A nanobody against a thioredoxin domain-containing protein

The starting design was a nanobody modelled with all three binding loops (CDRs) against a thioredoxin domain-containing protein from Nocardioidaceae. Every structure and binding outcome here was computed, and none was measured.

Target: MSRPGLRGAFLTALLVASLTACTSDDGGGFDVRPPDVQVDTPELRRVKARIGMEDCEPGTGQPVEGGLPELTLPCLGGGPEVELSSLRGPLVINLWQAFCEPCRDEMPVLEEFHQQYADRVRIVGVDFNDVNPEGAMALAEETGATYPSVADPGGELMGESTFAVARRGLPAFVFVDADGVVVGQDSGGVESMDELKGLVAEHLGVDL

Starting binder: EVQLVESGGGLVQAGGSLRLSCVASGIPLGNYFMAWYRQPPGNERDWVATIGFVNTFYADSVKGRFTVSRDNAKNTLYLQMNSLEPEDTATYYCWDPYRRIWGQGTLVTVSS

Computed backbone of the complex, before any changes:
């Protein structure tokens, strides 16, 4: 039997593998990898159903200049994934996570807004940089939040200029107009419906 | 239970360098993003830099001069400050943005 081309492929494969190994990691300074976190498990689906958290709605738009990034995020607790660049406003994106005490304090205000005004201005949460989806769902249950959330356990949105506010801390808001353009970013921590409506009027031009 | 302790501040001439440290206790730093802030005399605290899992971000005023890093084995956050200017004079704080925990701060004074 003649020798298969495995010996020739071996030499070529070693050269490719060496080049690939030389390009692994991060000019960022140390060996940190995004976590592998499952945000859609049978347990999480049961909790989501119990609290009545809405499924995420995929958008139908195309990417726009100055709009949300081309990034597909899973729905927290299961449901349809969301390509962020497909979303259209008037939209308030709220970045939160399980360990965030000021997020906990404001979420009842966000839920009240959702119940009263979702037909005018939608809320979409982002469970941001959160490796504890069980804790995130427990927080949503505690605060009564029923508006949908996507999950970004790796904090990928931190790299996007339209989410630069997230680099400073949570909670945070990103405002998206009807054309899909990000028209504002602001720190969260609202204490009242009047304060939240003020931010909506300021960034989206919607008087509620 | 969670504590952040800064050190490494001091007096330095313009154009000089300092390296600040922030030692964390009560949490492992490896899976959290952390930030540096500074408070110039008589002013509010200003954001300086953030380190996440794979990314670092800087205020425009410090880009190219400051570098944030961490050593997970020492549970320590660093801020390397080069080409210091008098406008960099401030008390520098490390910040856990999720738990809203500040360190005690370390004073940096940049003389002309």
């Amino acid at each position: 039997m003649s020798r298969p081309g495995l010996r020739g492929a071996f030499l070529t494969a070693l050269l490719v593998a060496s080049l690939t190994a030389c390009t692994s990691d991060d000019g960022g300074g140390f060996d940190v990898r995004p976590p592998d976190v499952q945000v859609d498990t049978p347990e999480l689906r049961r909790v989501k159903a119990r609290i009545g958290m809405e499924d995420c709605e995929p958008g139908t738009g195309q990417p726009v200049e100055g709009g949300l990034p081309e990034l597909t995020l899973p729905c927290l607790g299961g449901g349809p994934e969301v390509e962020l660049s497909s979303l259209r406003g008037p939209l308030v994106i709220n970045l939160w996570q399980a360990f965030c005490e000021p997020c906990r304090d404001e979420m009842p205000v966000l839920e009240e807004f959702h119940q009263q005004y979702a037909d005018r201005v939608r809320i979409v949460g982002v469970d941001f940089n959160d490796v504890n989806p069980e804790g995130a769902m427990a927080l949503a249950e505690e605060t009564g939040a029923t508006y949908p959330s996507v999950a970004d356990p790796g904090g990928e949105l931190m790299g996007e200029s339209t989410f630069a506010v997230a680099r400073r801390g949570l909670p945070a808001f990103v405002f998206v107009d009807a054309d899909g353009v990000v028209v504002g970013q602001d720190s969260g921590g609202v204490e009242s419906m009047d304060e939240l409506k003020g931010l909506v009027a300021e960034h989206l031009g919607v008087d509620l | 239970e969670v504590q952040l302790v800064e050190s490494g501040g001091g007096l330095v001439q313009a154009g000089g360098s300092l390296r600040l440290s922030c030692v964390a206790s009560g949490i492992p730093l490896g899976n959290y993003f952390m930030a540096w802030y500074r408070q110039p005399p008589g002013n509010e605290r200003d954001w300086v830099a953030t380190i996440g899992f794979v990314n670092t971000f800087y205020a425009d005023s410090v880009k190219g001069r400051f570098t944030v890093s961490r050593d997970n084995a020492k549970n320590t956050l660093y801020l390397q400050m080069n080409s210091l200017e008098p406008e960099d004079t401030a008390t520098y704080y490390c910040w856990d943005p999720y738990r809203r925990i500040w360190g005690q701060g370390t004073l940096v004074t940049v003389s002309s």

Residues are numbered sequentially along each chain, not by an antibody scheme. In CDR1, Tyr32 lay against the target's Phe99, and Phe33 against its Phe128, Asn129 and Met158. CDR2 covered target residues 32 to 35 and reached Gly154, Met158 and Arg167. CDR3 met the target's Gln97, Pro102, Asn129, Gly169 and Leu170, while framework Trp47 rested on target Arg168. The best design at each stage, initially this one, served as the template.

The first mutant changed phenylalanine 33 to tryptophan and valine 54 to asparagine, and was computed to be unfavorable. The original side chains had touched the target around Phe128 and at Pro34, respectively. The mutant could not be placed reliably, so crowding by the larger ring was only a possibility.

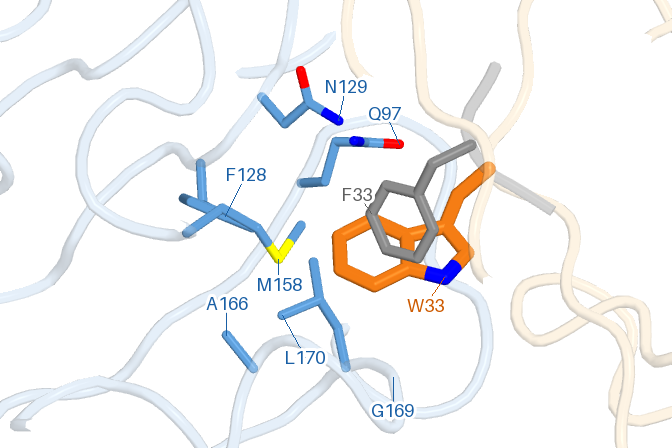
Phenylalanine 33 to tryptophan, with the old side chain gray, the new one orange, and target residues including Phe128, Asn129 and Met158 blue. These views use one predicted model apiece and draw its polar contacts as dashes; the description keeps to bonds found in a majority of the models.

Changing glycine 52 to tyrosine and valine 54 to threonine was predicted to destabilize the complex. Binder Gly52 had only grazed target Met158, and no dependable arrangement emerged for the mutant. Glycine permits tight turns and close approaches, either of which a ring might have obstructed.

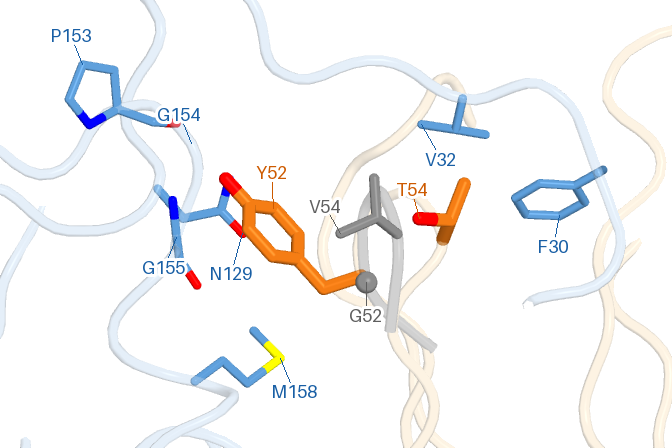
Glycine 52 to tyrosine and valine 54 to threonine, overlaid on the template's pose near target Val32, Gly154 and Met158.

Phenylalanine 33 to tryptophan, paired with phenylalanine 53 to tyrosine, was expected to reduce affinity. Binder Phe53 had lain among target Val32, Pro35, Asn129 and Gly154. Both edits enlarged side chains already in contact, perhaps beyond the available room, but the new contacts were uncertain.

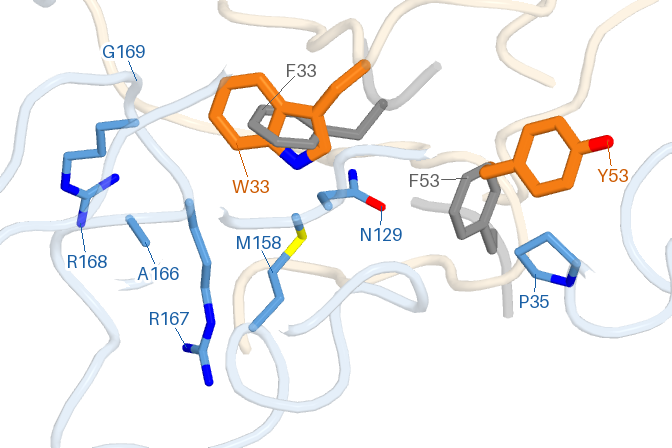
Phenylalanine 33 to tryptophan and phenylalanine 53 to tyrosine, with target Pro35, Asn129 and Met158.

Phenylalanine 57 to methionine with tyrosine 98 to arginine was computed to be unfavorable. Binder Phe57 had covered target Met158, Gly159 and Arg167, while binder Tyr98 had touched target Gln97 and Leu170 and hydrogen-bonded to Asn129. The mutant's position was unresolved, possibly because flexible chains replaced those rings poorly.

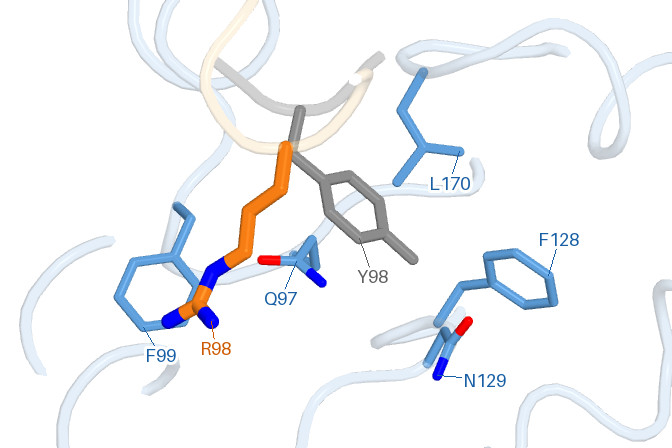
Tyrosine 98 to arginine, overlaid on the template's pose near target Gln97, Asn129 and Leu170.

Together, tyrosine 32 to glycine, glycine 52 to asparagine and phenylalanine 53 to arginine were predicted to destabilize the complex. They removed the rings facing target Phe99 and the patch around target Pro35. Without a trustworthy model, the responsible edit could not be identified.

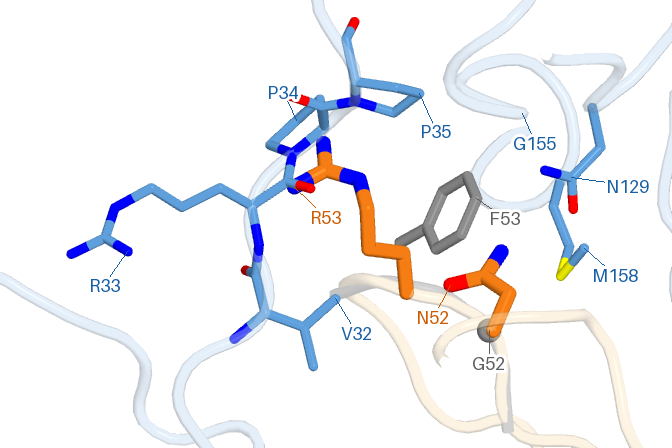
Phenylalanine 53 to arginine and glycine 52 to asparagine, overlaid on the template's pose near target Val32, Pro35 and Asn129.

The mutant combining asparagine 31 to aspartate, phenylalanine 53 to glutamine and tyrosine 98 to asparagine was expected to enhance affinity, and became the template. Binder position 31 made no consistent contact before or after. Gln53 now touched target Val131, and Asn98 hydrogen-bonded to target Gln97, replacing tyrosine's bond to Asn129.

The whole binder also shifted. Its Tyr37 took over from Thr50 in bonding to the backbone of target Arg167, its Trp47 moved from target Arg168 to Arg167, and its Phe33 reached target Gln97. The smaller polar side chains may have allowed a better seating, though no edit could be credited alone.

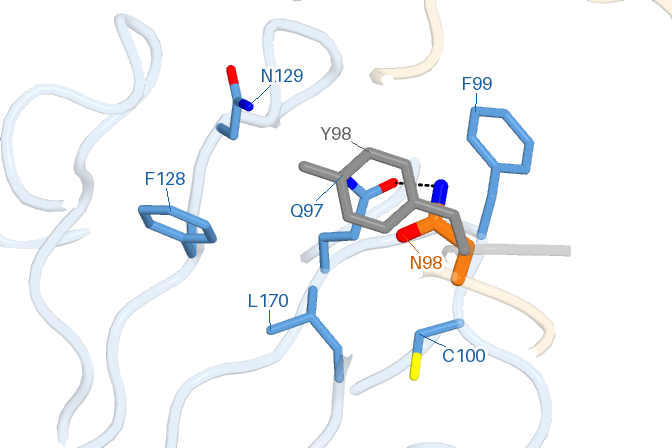
Tyrosine 98 to asparagine, with target Gln97, Phe99 and Asn129.

Proline 97 to aspartate with asparagine 98 to tyrosine was computed to be unfavorable. Binder Pro97 had shared a backbone hydrogen bond with target Leu170, whereas aspartate merely brushed target residues 168 to 170. Tyrosine lost the bond to target Gln97 and found no lasting partner, and CDR1 lost contacts with target Phe99 and Gln97. The disturbance apparently spread beyond CDR3.

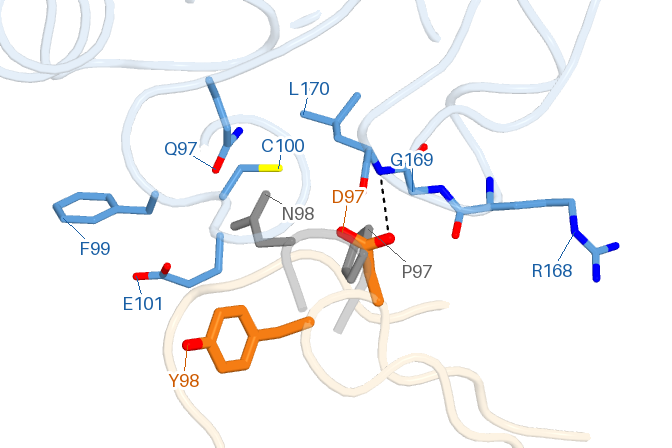
Asparagine 98 to tyrosine and proline 97 to aspartate, with target Gln97, Arg168 and Leu170.

Changing glutamine 53 to isoleucine and proline 97 to arginine was expected to reduce affinity sharply. The template's contacts with target Val131 and Leu170 gave way to an uncertain placement. A positive charge near target Arg167 and Arg168 may have been repelled.

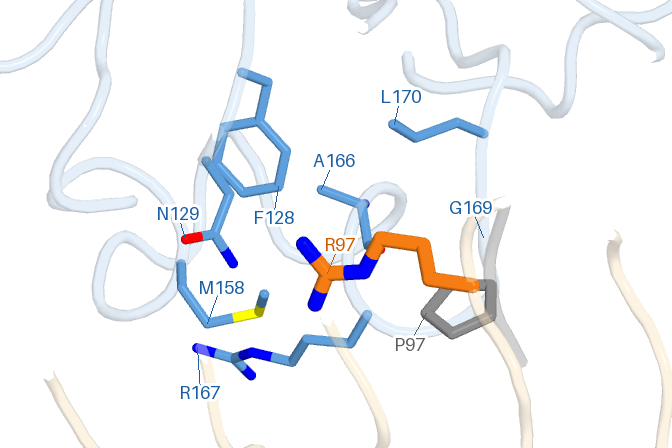
Proline 97 to arginine, overlaid on the template's pose near target Met158, Arg167 and Leu170.

Tyrosine 32 to glutamate plus glycine 52 to arginine was predicted to destabilize the complex severely. No credible fit was found. Plausibly, glutamate was a poor partner for the ring of target Phe99, and arginine lacked room where glycine had skimmed target Asn129.

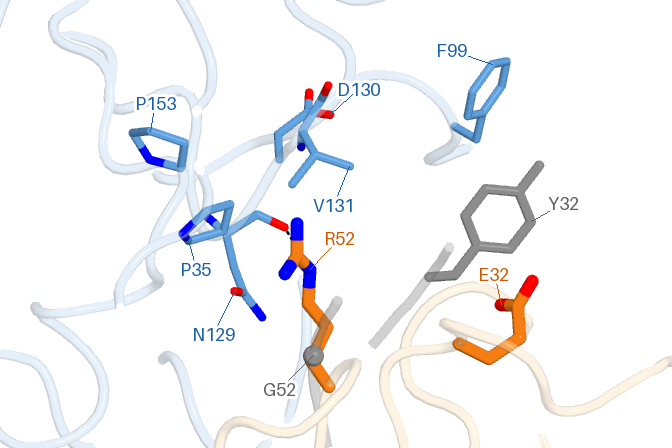
Glycine 52 to arginine and tyrosine 32 to glutamate, with target Phe99, Asn129 and Val131.

In CDR2, asparagine 55 to threonine and phenylalanine 57 to arginine were computed to be strongly unfavorable. Binder Asn55 had hydrogen-bonded to the backbones of target Arg33 and Gly154, bridging two loops, while binder Phe57 had covered target Gly155 and Met158. The new geometry was unclear, but the shorter threonine probably could not span that gap.

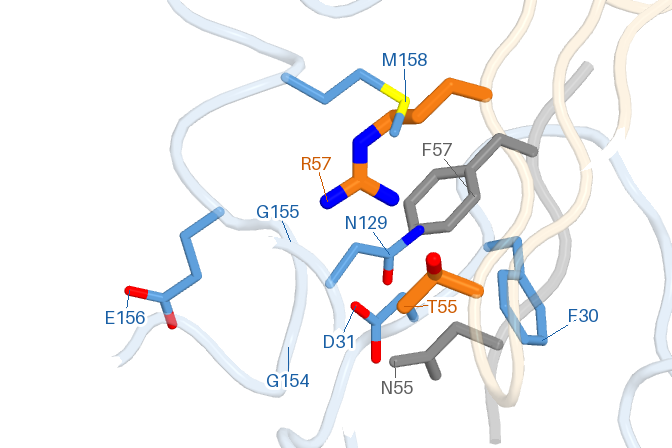
Phenylalanine 57 to arginine and asparagine 55 to threonine, with target Phe30, Gly154 and Met158.

A mutant carrying phenylalanine 33 to asparagine and glycine 52 to asparagine was expected to reduce affinity. Binder Phe33 had nestled among target Gln97, Phe128, Asn129, Met158 and Leu170. A small amide likely suited this partly greasy site poorly, although the model was too uncertain to show it.

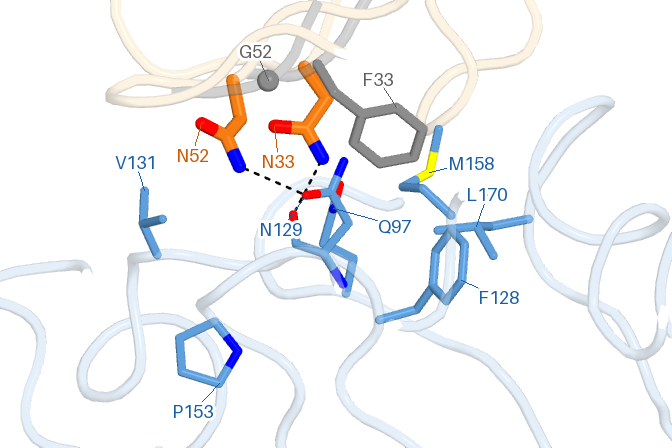
Phenylalanine 33 and glycine 52 each to asparagine, with target Phe128, Asn129 and Met158.

Asparagine 98 to tyrosine with arginine 100 to asparagine was predicted to destabilize the complex. Tyrosine touched target Gln97 and Phe99 but made no hydrogen bond. Binder Arg100 had bonded to the backbones of target Leu170 and Pro171, while its shorter replacement held nothing consistently. Binder Trp95 and Pro97 also lost their bonds to target Arg168 and Leu170, suggesting that these links supported one another.

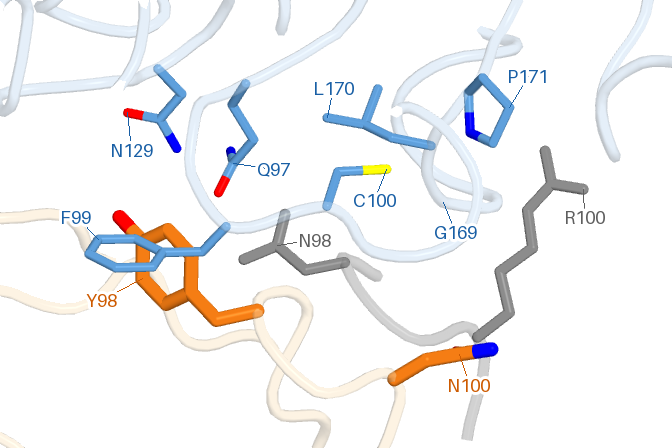
Asparagine 98 to tyrosine and arginine 100 to asparagine, with target Gln97, Phe99, Leu170 and Pro171.

Valine 54 to asparagine and arginine 100 to tryptophan were computed to be unfavorable together. Valine had rested on target Arg33 and Pro35, and the mutant had no well-defined position. Tryptophan, with one side-chain hydrogen-bond donor, probably could not reproduce arginine's hold on the target backbone.

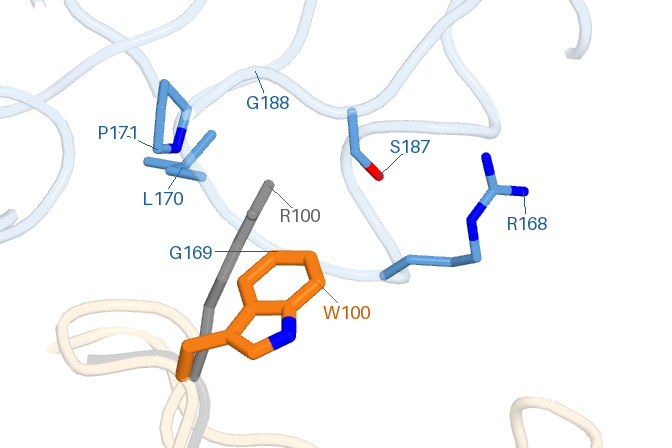
Arginine 100 to tryptophan, overlaid on the template's pose near target Leu170, Pro171 and Ser187.

Changing phenylalanine 33 to lysine and arginine 100 to asparagine was expected to reduce affinity greatly. New contacts could not be assigned. The pair may have put a charge beside target Phe128 and Met158 while sacrificing the bonds to target Leu170 and Pro171.

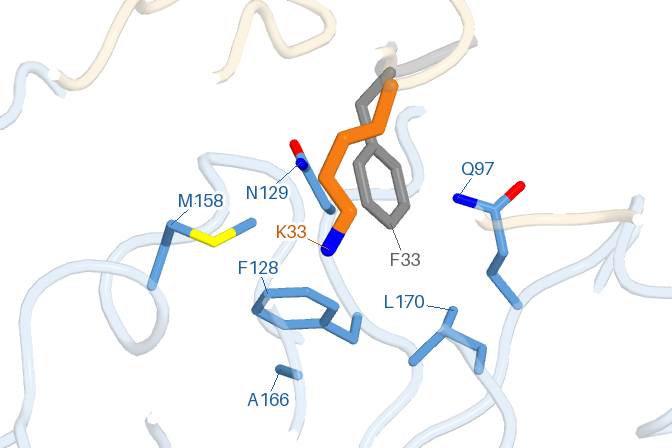
Phenylalanine 33 to lysine, overlaid on the template's pose near target Phe128, Met158 and Leu170.

Asparagine 55 to valine with arginine 100 to methionine was predicted to destabilize the complex markedly. Both original side chains had hydrogen-bonded to the target backbone, around Arg33 and Leu170 respectively. Neither replacement can donate such bonds, which may explain why no convincing arrangement appeared.

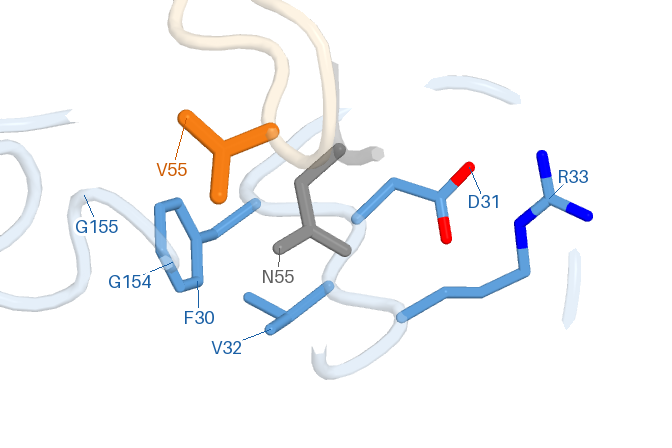
Asparagine 55 to valine, with target Val32, Arg33 and Gly154.

Tyrosine 58 to leucine with proline 97 to methionine was computed to be favorable, and both edits entered the template. Leucine touched target Gly28, where tyrosine had lacked a regular partner. Methionine kept the backbone bond to target Leu170 and added packing against Arg167 and Gly169, so an uncharged, flexible chain perhaps fitted where charged ones had not. Binder Gln53 and Asn98 gained bonds to the backbones of target Val131 and Phe99, although packing against target Gln97 was lost.

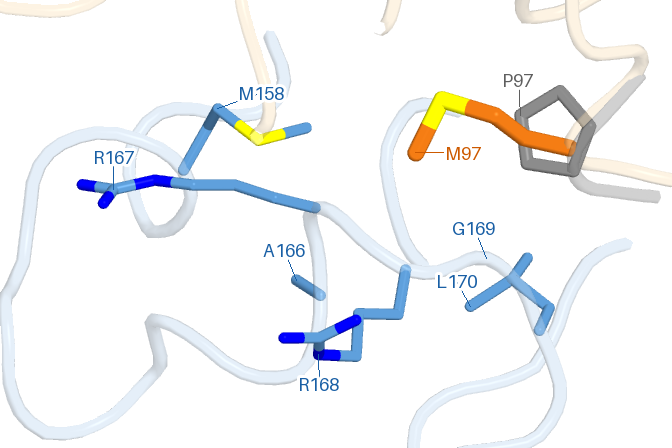
Proline 97 to methionine, with target Arg167, Gly169 and Leu170.

Phenylalanine 33 to isoleucine and valine 54 to isoleucine were expected to enhance affinity, and were kept. Binder Ile33 retained target Phe128 and Asn129 but gave up Met158. Binder Ile54, one carbon larger than valine, still touched target Pro35 and also reached Val131 and Gly154. That wider packing may have helped, but the edits were not tried separately.

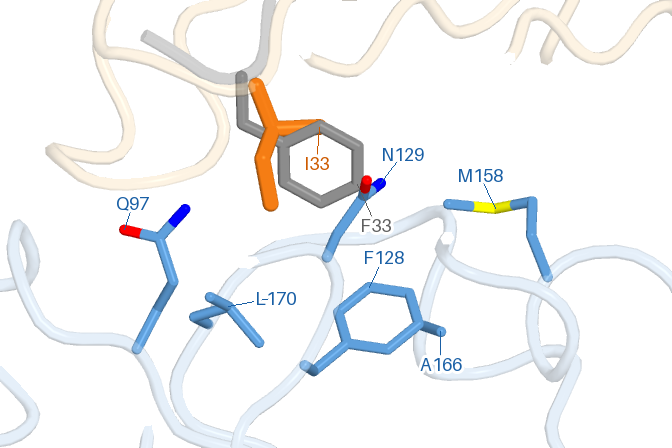
Phenylalanine 33 to isoleucine, with target Phe128, Asn129 and Met158.

This mutant was the best overall. It was computed to be far more favorable than the start, although its modelled interface carried only moderate confidence.

Final binder: EVQLVESGGGLVQAGGSLRLSCVASGIPLGDYIMAWYRQPPGNERDWVATIGQINTFLADSVKGRFTVSRDNAKNTLYLQMNSLEPEDTATYYCWDMNRRIWGQGTLVTVSS

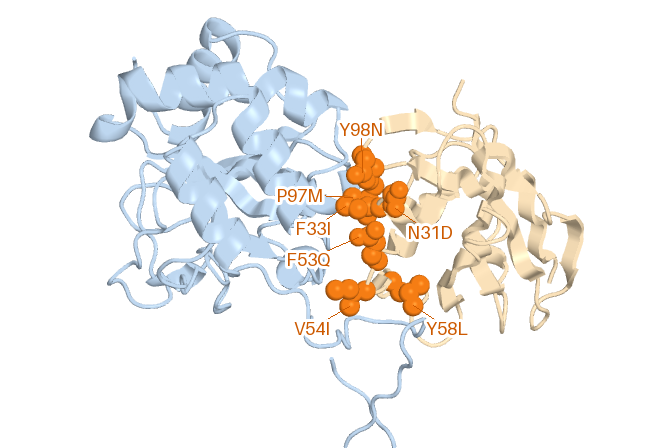
The final complex, with the target pale blue, the binder pale orange and side chains that differ from the start as orange spheres.

Overall, the predictions favored a binder that hydrogen-bonded to the target's exposed backbone. Asparagine at 55 bridged target Arg33 and Gly154, glutamine at 53 reached target Val131, and asparagine at 98 engaged target Phe99 as well as the Gln97 side chain. Arginine at 100 bonded to the backbones of target Arg168 and Leu170 and to Ser187, with framework Tyr37 holding target Arg167 nearby.

Around these bonds, the predictions favored nonpolar packing: isoleucines at binder positions 33 and 54, methionine at 97, and aromatic rings at 32 and 57, facing target Phe99 and target Phe30 and Met158 respectively. They disfavored mutants that replaced the binder's Gly52, Asn55 or Arg100, put charges at 32, 33, 57 or 97, made 33 or 54 polar, or enlarged 33 to tryptophan. Because every mutant combined edits, each of these preferences remained an inference.